# Substitutions in a minibinder against a Pseudomonas YecA family protein

The target was a YecA family protein from Pseudomonas.

Target sequence: MAYNISNDALTDEQLDYVEEILGQYASETSIGSISELDGFFAAIVSGPQAIAFDDWYAALWGGPDQLPVFKDDKQFQKFFDLLIQHMNQLAMLLEEDFENFAPIFNLFDDEEVVSVEDWCYGYERGVVVGGSWLDMPDQEQDLLALITLHTQGVDLLKRDGSGEELDAEEAMEMIQMAAIRLHQYWFERRPSNTPAIAETKTGRNDPCPCGSGKKFKQCCLH

Starting minibinder sequence: SIQEIIEALSAIIKTLLKLIRKALLENAPPEVLHALVEQFQQARAALLEADEESGGKFKKRKR

Predicted complex (target, then binder):
């Protein structure tokens, strides 16, 4: 468990808090939904290399120039803890219990429409941060394509009572299975004892990532 | 008509998704999965091209 933080599933209230923070500091380049965040973290924990907090946190907001300044340290600390807890859960599920791994897809207010698009956008962003995925064999490139093809247009899948609900469920299952297999591909090829979640590159005396201007060790480092 | 082409491509895409799902569940040989994914990519590209000619209803945000 990274940072000595739990790997328990986040509660609905905790997911709502995370999504509220994503919305509070949203920009044109930031992750804006829990679905996009879930896909992003699924890729981050699955890739060829463990990705440092500094790199994926910047990417979450759209780059190091886009980091928000949180209104207070307690808000950032809670957000950080929940992000790490969710990553710890995903890493545990994908490494040890993939039958219980389930992507968090958006459902619209009427609950009649599933959208896989945000999740796939998040996953693609995580692949870009990780690098090296383009060197995969054709089969793994095909698996990745099953996820990234959903980032290029209006969702072609919809629910209805005629059996087209199977099309939405088939897409969700296909994405889930592709993500599991891609994780297994890299997990088998990582050096022994490589953690899924790397430690921060930010030094203890460097400015805190929360934007407070305090030293990391005095603000948010555990 | 362009609308008939859009409907046919949508039906082909739905069929390919079912076949890809089956191939994944059954651990089909790599060449089988590749052919299905390639056909899916081609069908989706053709659908997006047809959609652009008819007014572009499938366009969404870019990231």

Every statement about binding rests on a computed assessment of a predicted structure, and nothing was measured.

## The C-terminal tail and the first helix

The first variant changed arginine 63 to glutamate at the end of the binder's tail. The starting design, which served as the incumbent, could not be placed reliably on the target, so Arg63 had no assignable contacts. The charge reversal was expected to leave affinity about the same. Glu63 formed no lasting contact with the target, which may explain why its charge mattered little.

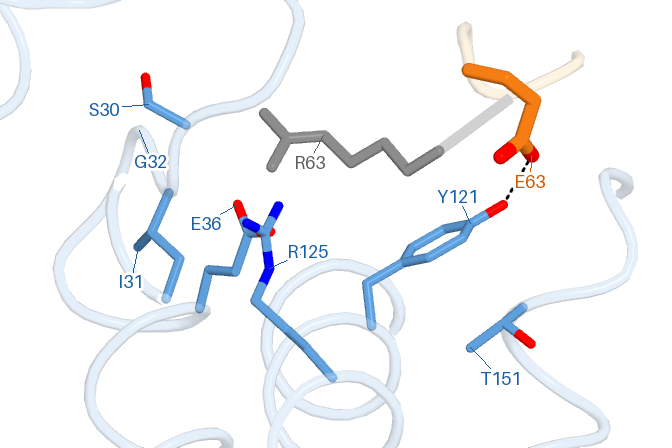
Arginine 63 to glutamate, with the old side chain in gray, the new one in orange, and target residues including Glu36, Tyr121 and Arg125 in blue. Dashes in these pictures mark polar contacts in a single prediction; only those that persist from model to model count as bonds in the text.

Nearby in the tail, arginine 61 to lysine replaced another residue with no defined partner. No appreciable effect on binding was expected. Lys61 kept the positive charge and hydrogen bonded to target Ser115, but this small polar contact was apparently too little to improve the interface.

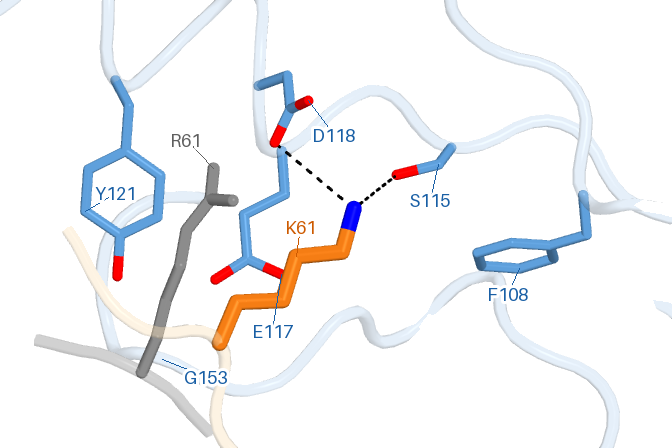
Arginine 61 to lysine, shown with target Ser115, Glu117, Asp118 and Tyr121.

In the first helix, lysine 18 to histidine put a mostly neutral ring in place of a flexible, charged side chain whose contacts were unknown. The substitution was expected neither to help nor to hurt. The binder's placement remained uncertain, leaving no contacts to interpret.

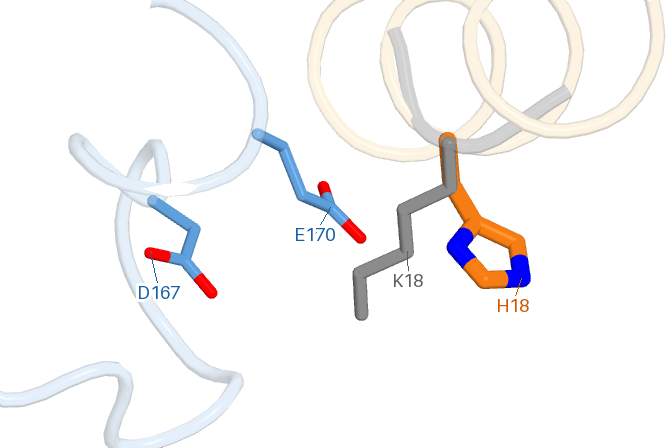
Lysine 18 to histidine, shown with target Asp167 and Glu170.

Lysine 60 to leucine made the tail more hydrophobic at a position that likewise had no established contacts. This change was expected to reduce affinity relative to the incumbent. Neither design had a dependable binding mode, so the structures did not explain the loss.

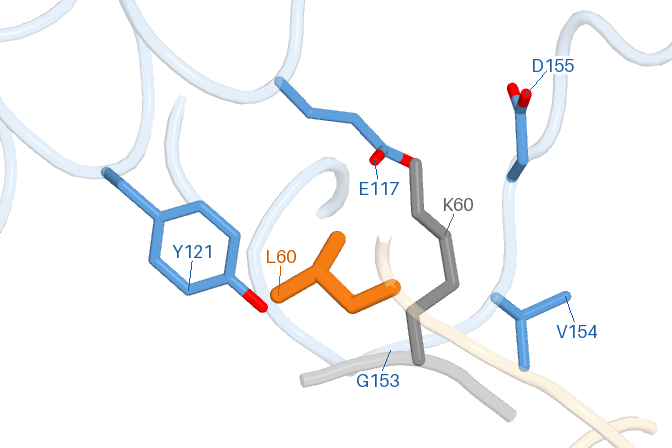
Lysine 60 to leucine, shown with target Glu117, Tyr121, Val154 and Asp155.

Arginine 63 to leucine placed a hydrophobic side chain at the terminus, where the arginine's partners were undefined. Expected affinity stayed close to that of the incumbent. Leu63 lay against target Tyr121 and Glu124, but contacts made by a mobile chain end may contribute little, a reading that also fitted the glutamate variant.

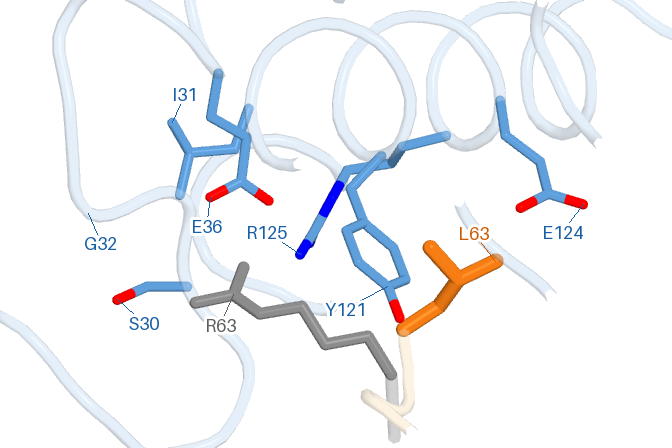
Arginine 63 to leucine, shown with target Tyr121, Glu124 and Arg125.

The next variant changed arginine 61 to histidine, again with no reliable contacts for the original residue. It was expected to make little difference to binding. His61 rested against target Glu117 and hydrogen bonded to it, and also made a backbone hydrogen bond with target Tyr121. As with lysine here, local polar contacts seemed insufficient to strengthen the whole interface, and the starting design remained the incumbent.

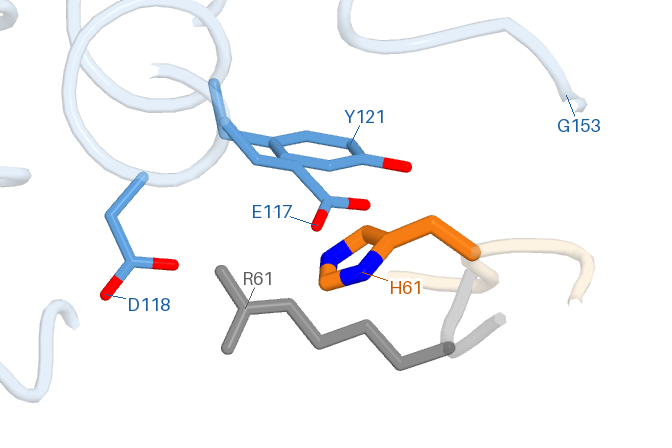
Arginine 61 to histidine, shown with target Glu117, Asp118, Tyr121 and Gly153.

## The face formed by the two helices

One variant combined asparagine 27 to glycine, in the loop between the helices, with arginine 44 to tyrosine, in the second helix. Neither original residue had a known partner on the target. Together the substitutions were expected to leave affinity essentially unchanged. The variant still lacked a well-defined position, so no contacts could be attributed to Gly27 or Tyr44.

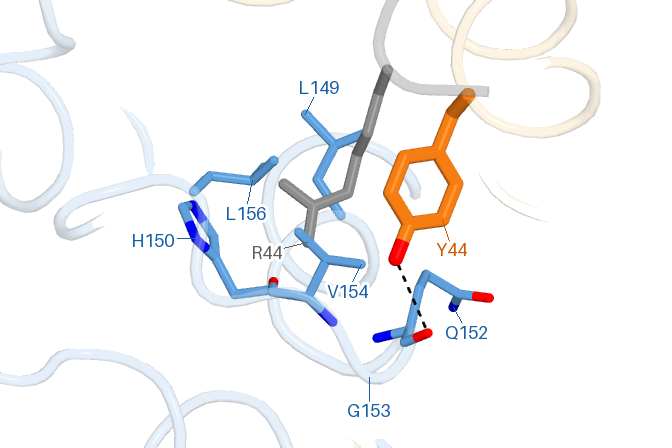
Arginine 44 to tyrosine, shown with target Leu149, Gln152, Val154 and Leu156.

Lysine 18 to valine introduced a short, branched side chain into the first helix, where the lysine's contacts remained unresolved. Neither a gain nor a loss of affinity was expected. Like histidine at this position, valine left the binding mode unsettled, and it was not retained.

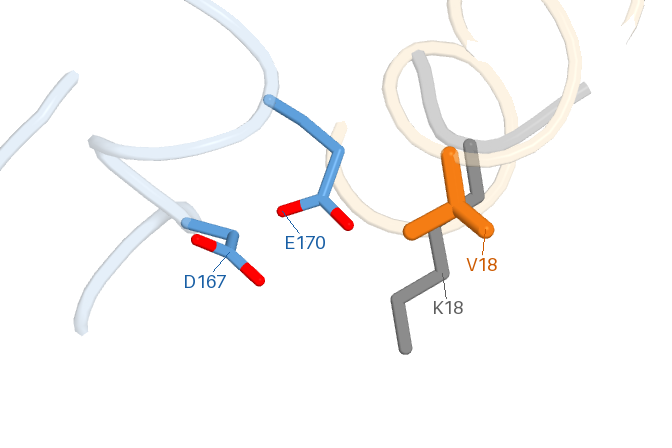
Lysine 18 to valine, shown with target Asp167 and Glu170.

Arginine 21 to lysine, in the first helix, was then paired with arginine 44 to tyrosine. Neither arginine had assignable contacts in the incumbent. The pair was expected to enhance affinity, and this variant became the incumbent.

Lys21 formed salt bridges with target Glu170 and Glu173 and lay along Met177. Tyr44 hydrogen bonded to the target backbone at Leu149 and Val154 and nestled against Gln152 and Leu156. Each helix thus plausibly gained an anchor, one on an acidic patch and the other beside a target loop. Tyr44 had brought no predicted gain alongside Gly27, and Lys21 was never tested alone, so the credit belonged to the combination.

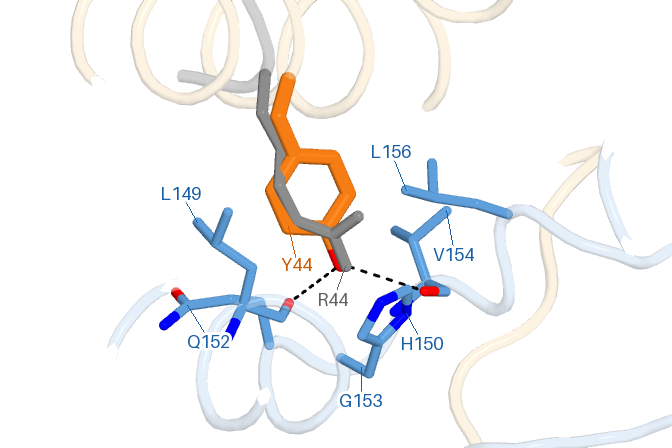
Arginine 44 to tyrosine in the variant also carrying Lys21, shown with target Leu149, Gln152, Val154 and Leu156.

Leucine 24 to aspartate altered a first-helix residue that contacted target Met174, Met177 and Arg181 and made a backbone hydrogen bond with Arg181. The substitution was expected to hurt binding severely and was not kept. The binder could no longer be positioned with confidence. A short, charged side chain probably could not cover the methionines as leucine had, and the nearby target arginine evidently did not offset the cost of burying a carboxylate.

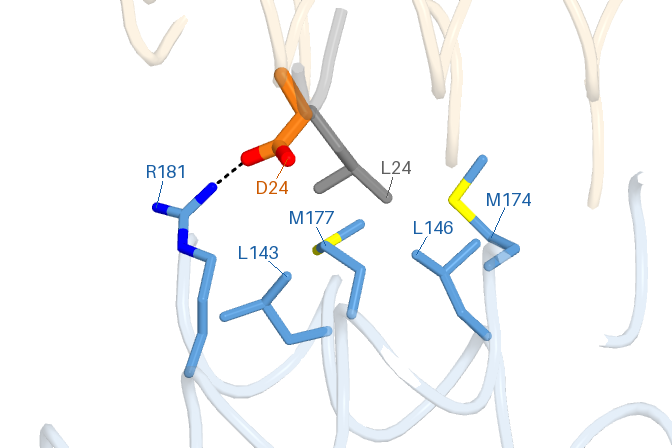
Leucine 24 to aspartate, shown with target Met174, Met177 and Arg181.

In the second helix, phenylalanine 40 to tyrosine added a hydroxyl to a ring that sat against target Leu149 and Leu156. This was expected to enhance affinity greatly, and the variant replaced the incumbent.

Tyr40 contacted target Leu149, His150 and Met174 and hydrogen bonded to His150. Elsewhere, binder Leu17 reached target Ala171 and binder Leu48 reached target Gln152, while binder Arg61 lost a salt bridge with target Glu117. Tyrosine probably suited the site by preserving aromatic packing while offering a polar tip, although a wider adjustment of the interface may also have contributed.

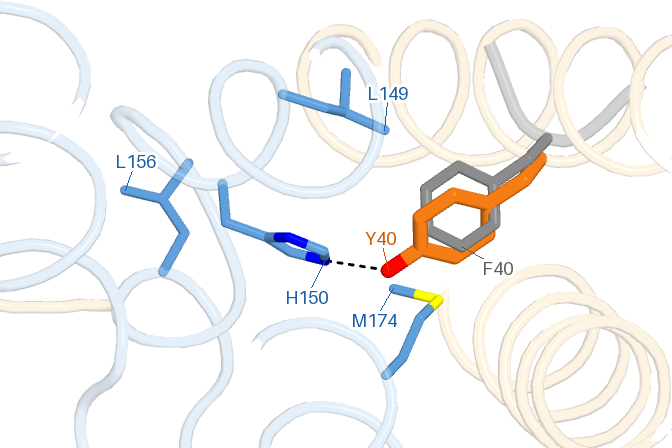
Phenylalanine 40 to tyrosine, shown with target Leu149, His150, Leu156 and Met174.

Leucine 17 to glutamine introduced a polar side chain where the first helix touched target Ala171 and Met174. The change was expected to help, and it was carried forward in the new incumbent.

Gln17 lay against target Glu170 and Met174, and may have been a better match for this border between charged and nonpolar surface. Binder Arg61 gained a salt bridge with target Glu36 and contact with Tyr121. Binder Tyr40 now touched target Leu146 but lost both its packing and its hydrogen bond with His150, suggesting that this bond was not essential to the predicted affinity.

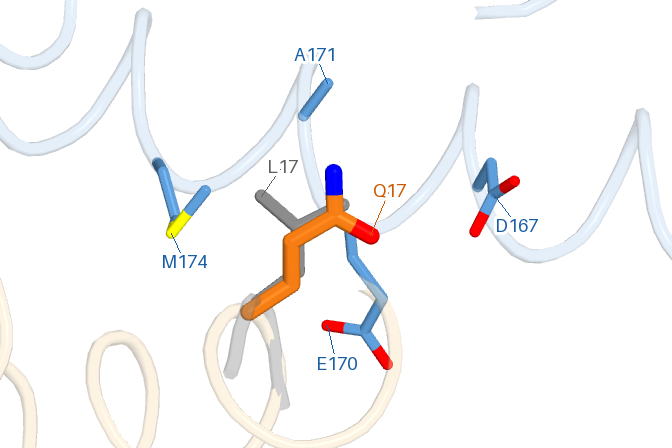
Leucine 17 to glutamine, shown with target Asp167, Glu170, Ala171 and Met174.

## The hydrophobic contacts and their rim

Leucine 24 to lysine was combined with phenylalanine 58 to tryptophan in the tail. In the incumbent, Leu24 leaned on target Met177 and Arg181, and Phe58 on target Val154, Leu156 and Arg159. The two substitutions were expected to reduce affinity sharply, and neither was retained.

No reliable binding mode remained. Lys24 would have brought a positive charge close to target Arg181, and the earlier aspartate result also suggested that this site disfavored charge. The larger Trp58 might equally have crowded the target loop, so the loss could not be assigned to either change.

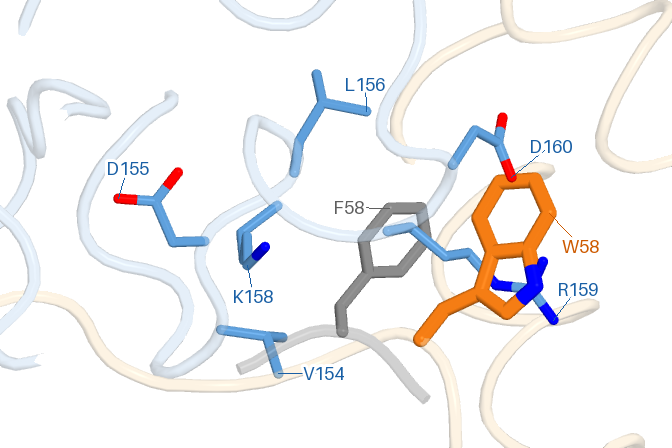
Phenylalanine 58 to tryptophan, with the variant overlaid on the incumbent's pose and shown with target Val154, Leu156 and Arg159.

Another variant joined lysine 18 to arginine with tyrosine 44 to glutamine. Lys18 had touched target Glu170, while Tyr44 had contacted target Leu149, Gln152 and Leu156 and hydrogen bonded to the backbone of Val154. This combination was expected to hurt, and the incumbent stood.

Arg18 preserved the contact with target Glu170. Gln44 touched target Leu149 and bonded to its backbone but did not reach the tyrosine's other partners. Binder Leu47, Arg61 and Lys62 also lost contacts with target Leu156, Gly153 and Asp109, respectively. Removal of the aromatic ring seemed the likelier cause, although it was not tested separately.

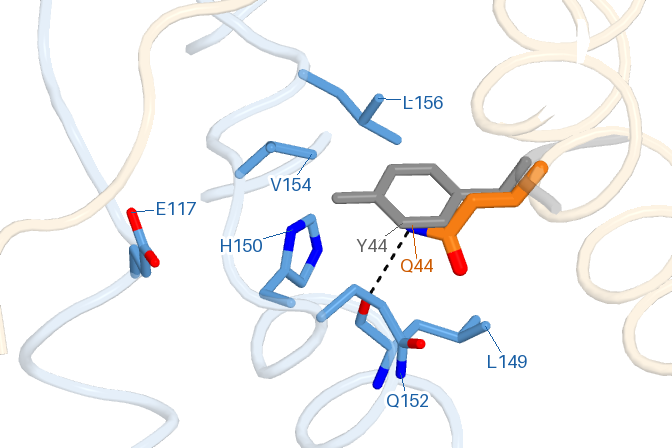
Tyrosine 44 to glutamine, shown with target Leu149, Gln152, Val154 and Leu156.

Serine 10 to lysine lengthened a first-helix residue that had no persistent contact with the target. Binding was expected to remain much as before, and serine was kept. Lys10 reached target Glu164 and Leu166 and hydrogen bonded to the Glu164 backbone. Meanwhile, binder Tyr44 lost its contact with target Gln152 and its bond to the Val154 backbone, so gains at the rim may have been offset nearer the center.

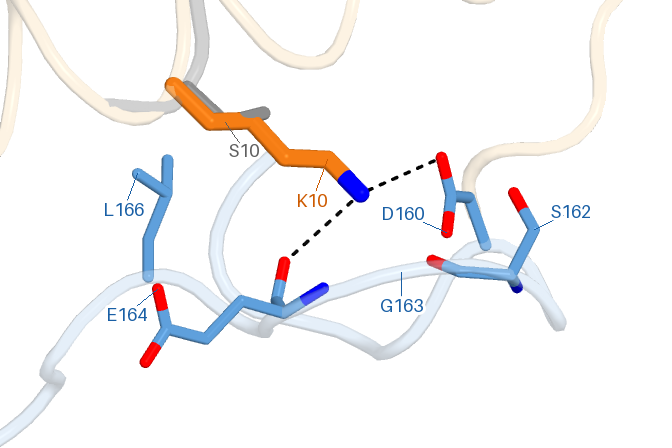
Serine 10 to lysine, shown with target Asp160, Glu164 and Leu166.

In the second helix, leucine 33 to tryptophan accompanied tyrosine 40 to glutamine. Leu33 had only grazed target Gln139 and Leu143, whereas Tyr40 had been seated against target Leu146, Leu149 and Met174. Affinity was expected to be greatly reduced, and the variant was set aside.

Trp33 made fuller contact with target Gln139, Asp142 and Leu143, but Gln40 scarcely reached target Leu146 and Leu149. Despite some new contacts elsewhere, binder Val37 parted from target Leu146 and binder Leu47 from target Leu156, and the hydrogen bond from binder Tyr44 moved from the backbone of target Val154 to that of Leu149. Poorer coverage of the target's leucines was a plausible cause, though the bulky tryptophan could also have shifted the helix.

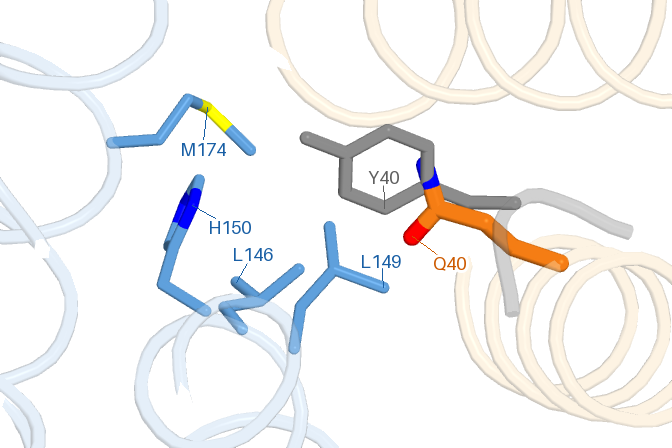
Tyrosine 40 to glutamine, shown with target Leu146, Leu149, His150 and Met174.

Leucine 25 to methionine changed a first-helix residue that rested on target Met177. The exchange was expected to have little effect on affinity, and leucine was retained. Met25 touched the same target residue, suggesting that either hydrophobic side chain could serve there.

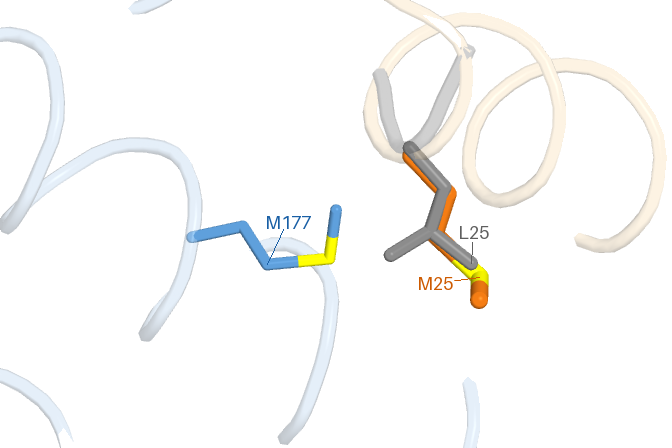
Leucine 25 to methionine, shown with target Met177.

## The interface as a whole

The best design overall carried arginine 21 to lysine, arginine 44 to tyrosine, phenylalanine 40 to tyrosine and leucine 17 to glutamine. Together these substitutions were expected to enhance affinity greatly over the starting design, and the interface was predicted with confidence.

Final minibinder sequence: SIQEIIEALSAIIKTLQKLIKKALLENAPPEVLHALVEQYQQAYAALLEADEESGGKFKKRKR

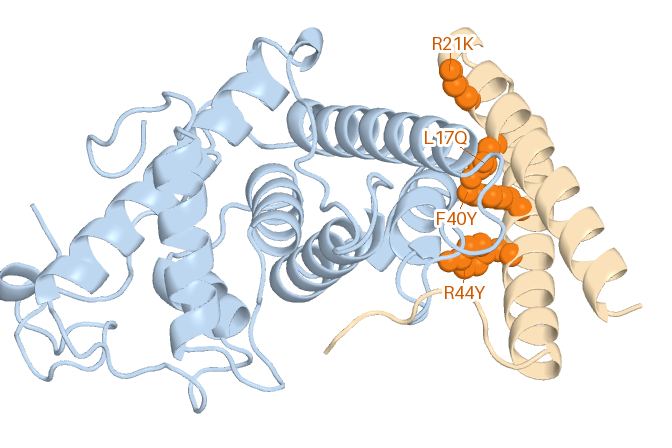
The whole final complex, with the target in pale blue, the binder in pale orange and the side chains that differ from the start as orange spheres.

The predictions favored a binder that covered the target's leucines and methionines with aromatic and aliphatic side chains. On the second helix, this meant tyrosine at position 40, over target Leu146, Leu149 and Met174, and tyrosine at position 44, where it could both pack and hydrogen bond to the target backbone. On the first helix, it meant leucine at position 24, against target Met177 and Arg181, and either leucine or methionine at position 25.

Around this center, the predictions favored polar partners for the target's acidic surface, with binder Gln17 beside target Glu170 and binder Lys21 bridging target Glu170 and Glu173. In the final model, the tail added packing from Phe58, salt bridges from Arg61 to target Glu36 and Asp118, and another from Lys62 to target Asp109. Tail substitutions alone, however, brought no predicted gain to the poorly anchored starting design.

The predictions argued against a charge at binder position 24, most directly aspartate, and against leucine at position 60 in the starting design. Glutamine in place of either tyrosine and tryptophan at position 58 also appeared in disfavored variants, although each came with a second substitution. Extra peripheral contacts from positions 10 and 63 were expected to add little, so the favored course was to preserve the hydrophobic center and match the polar surface immediately beside it.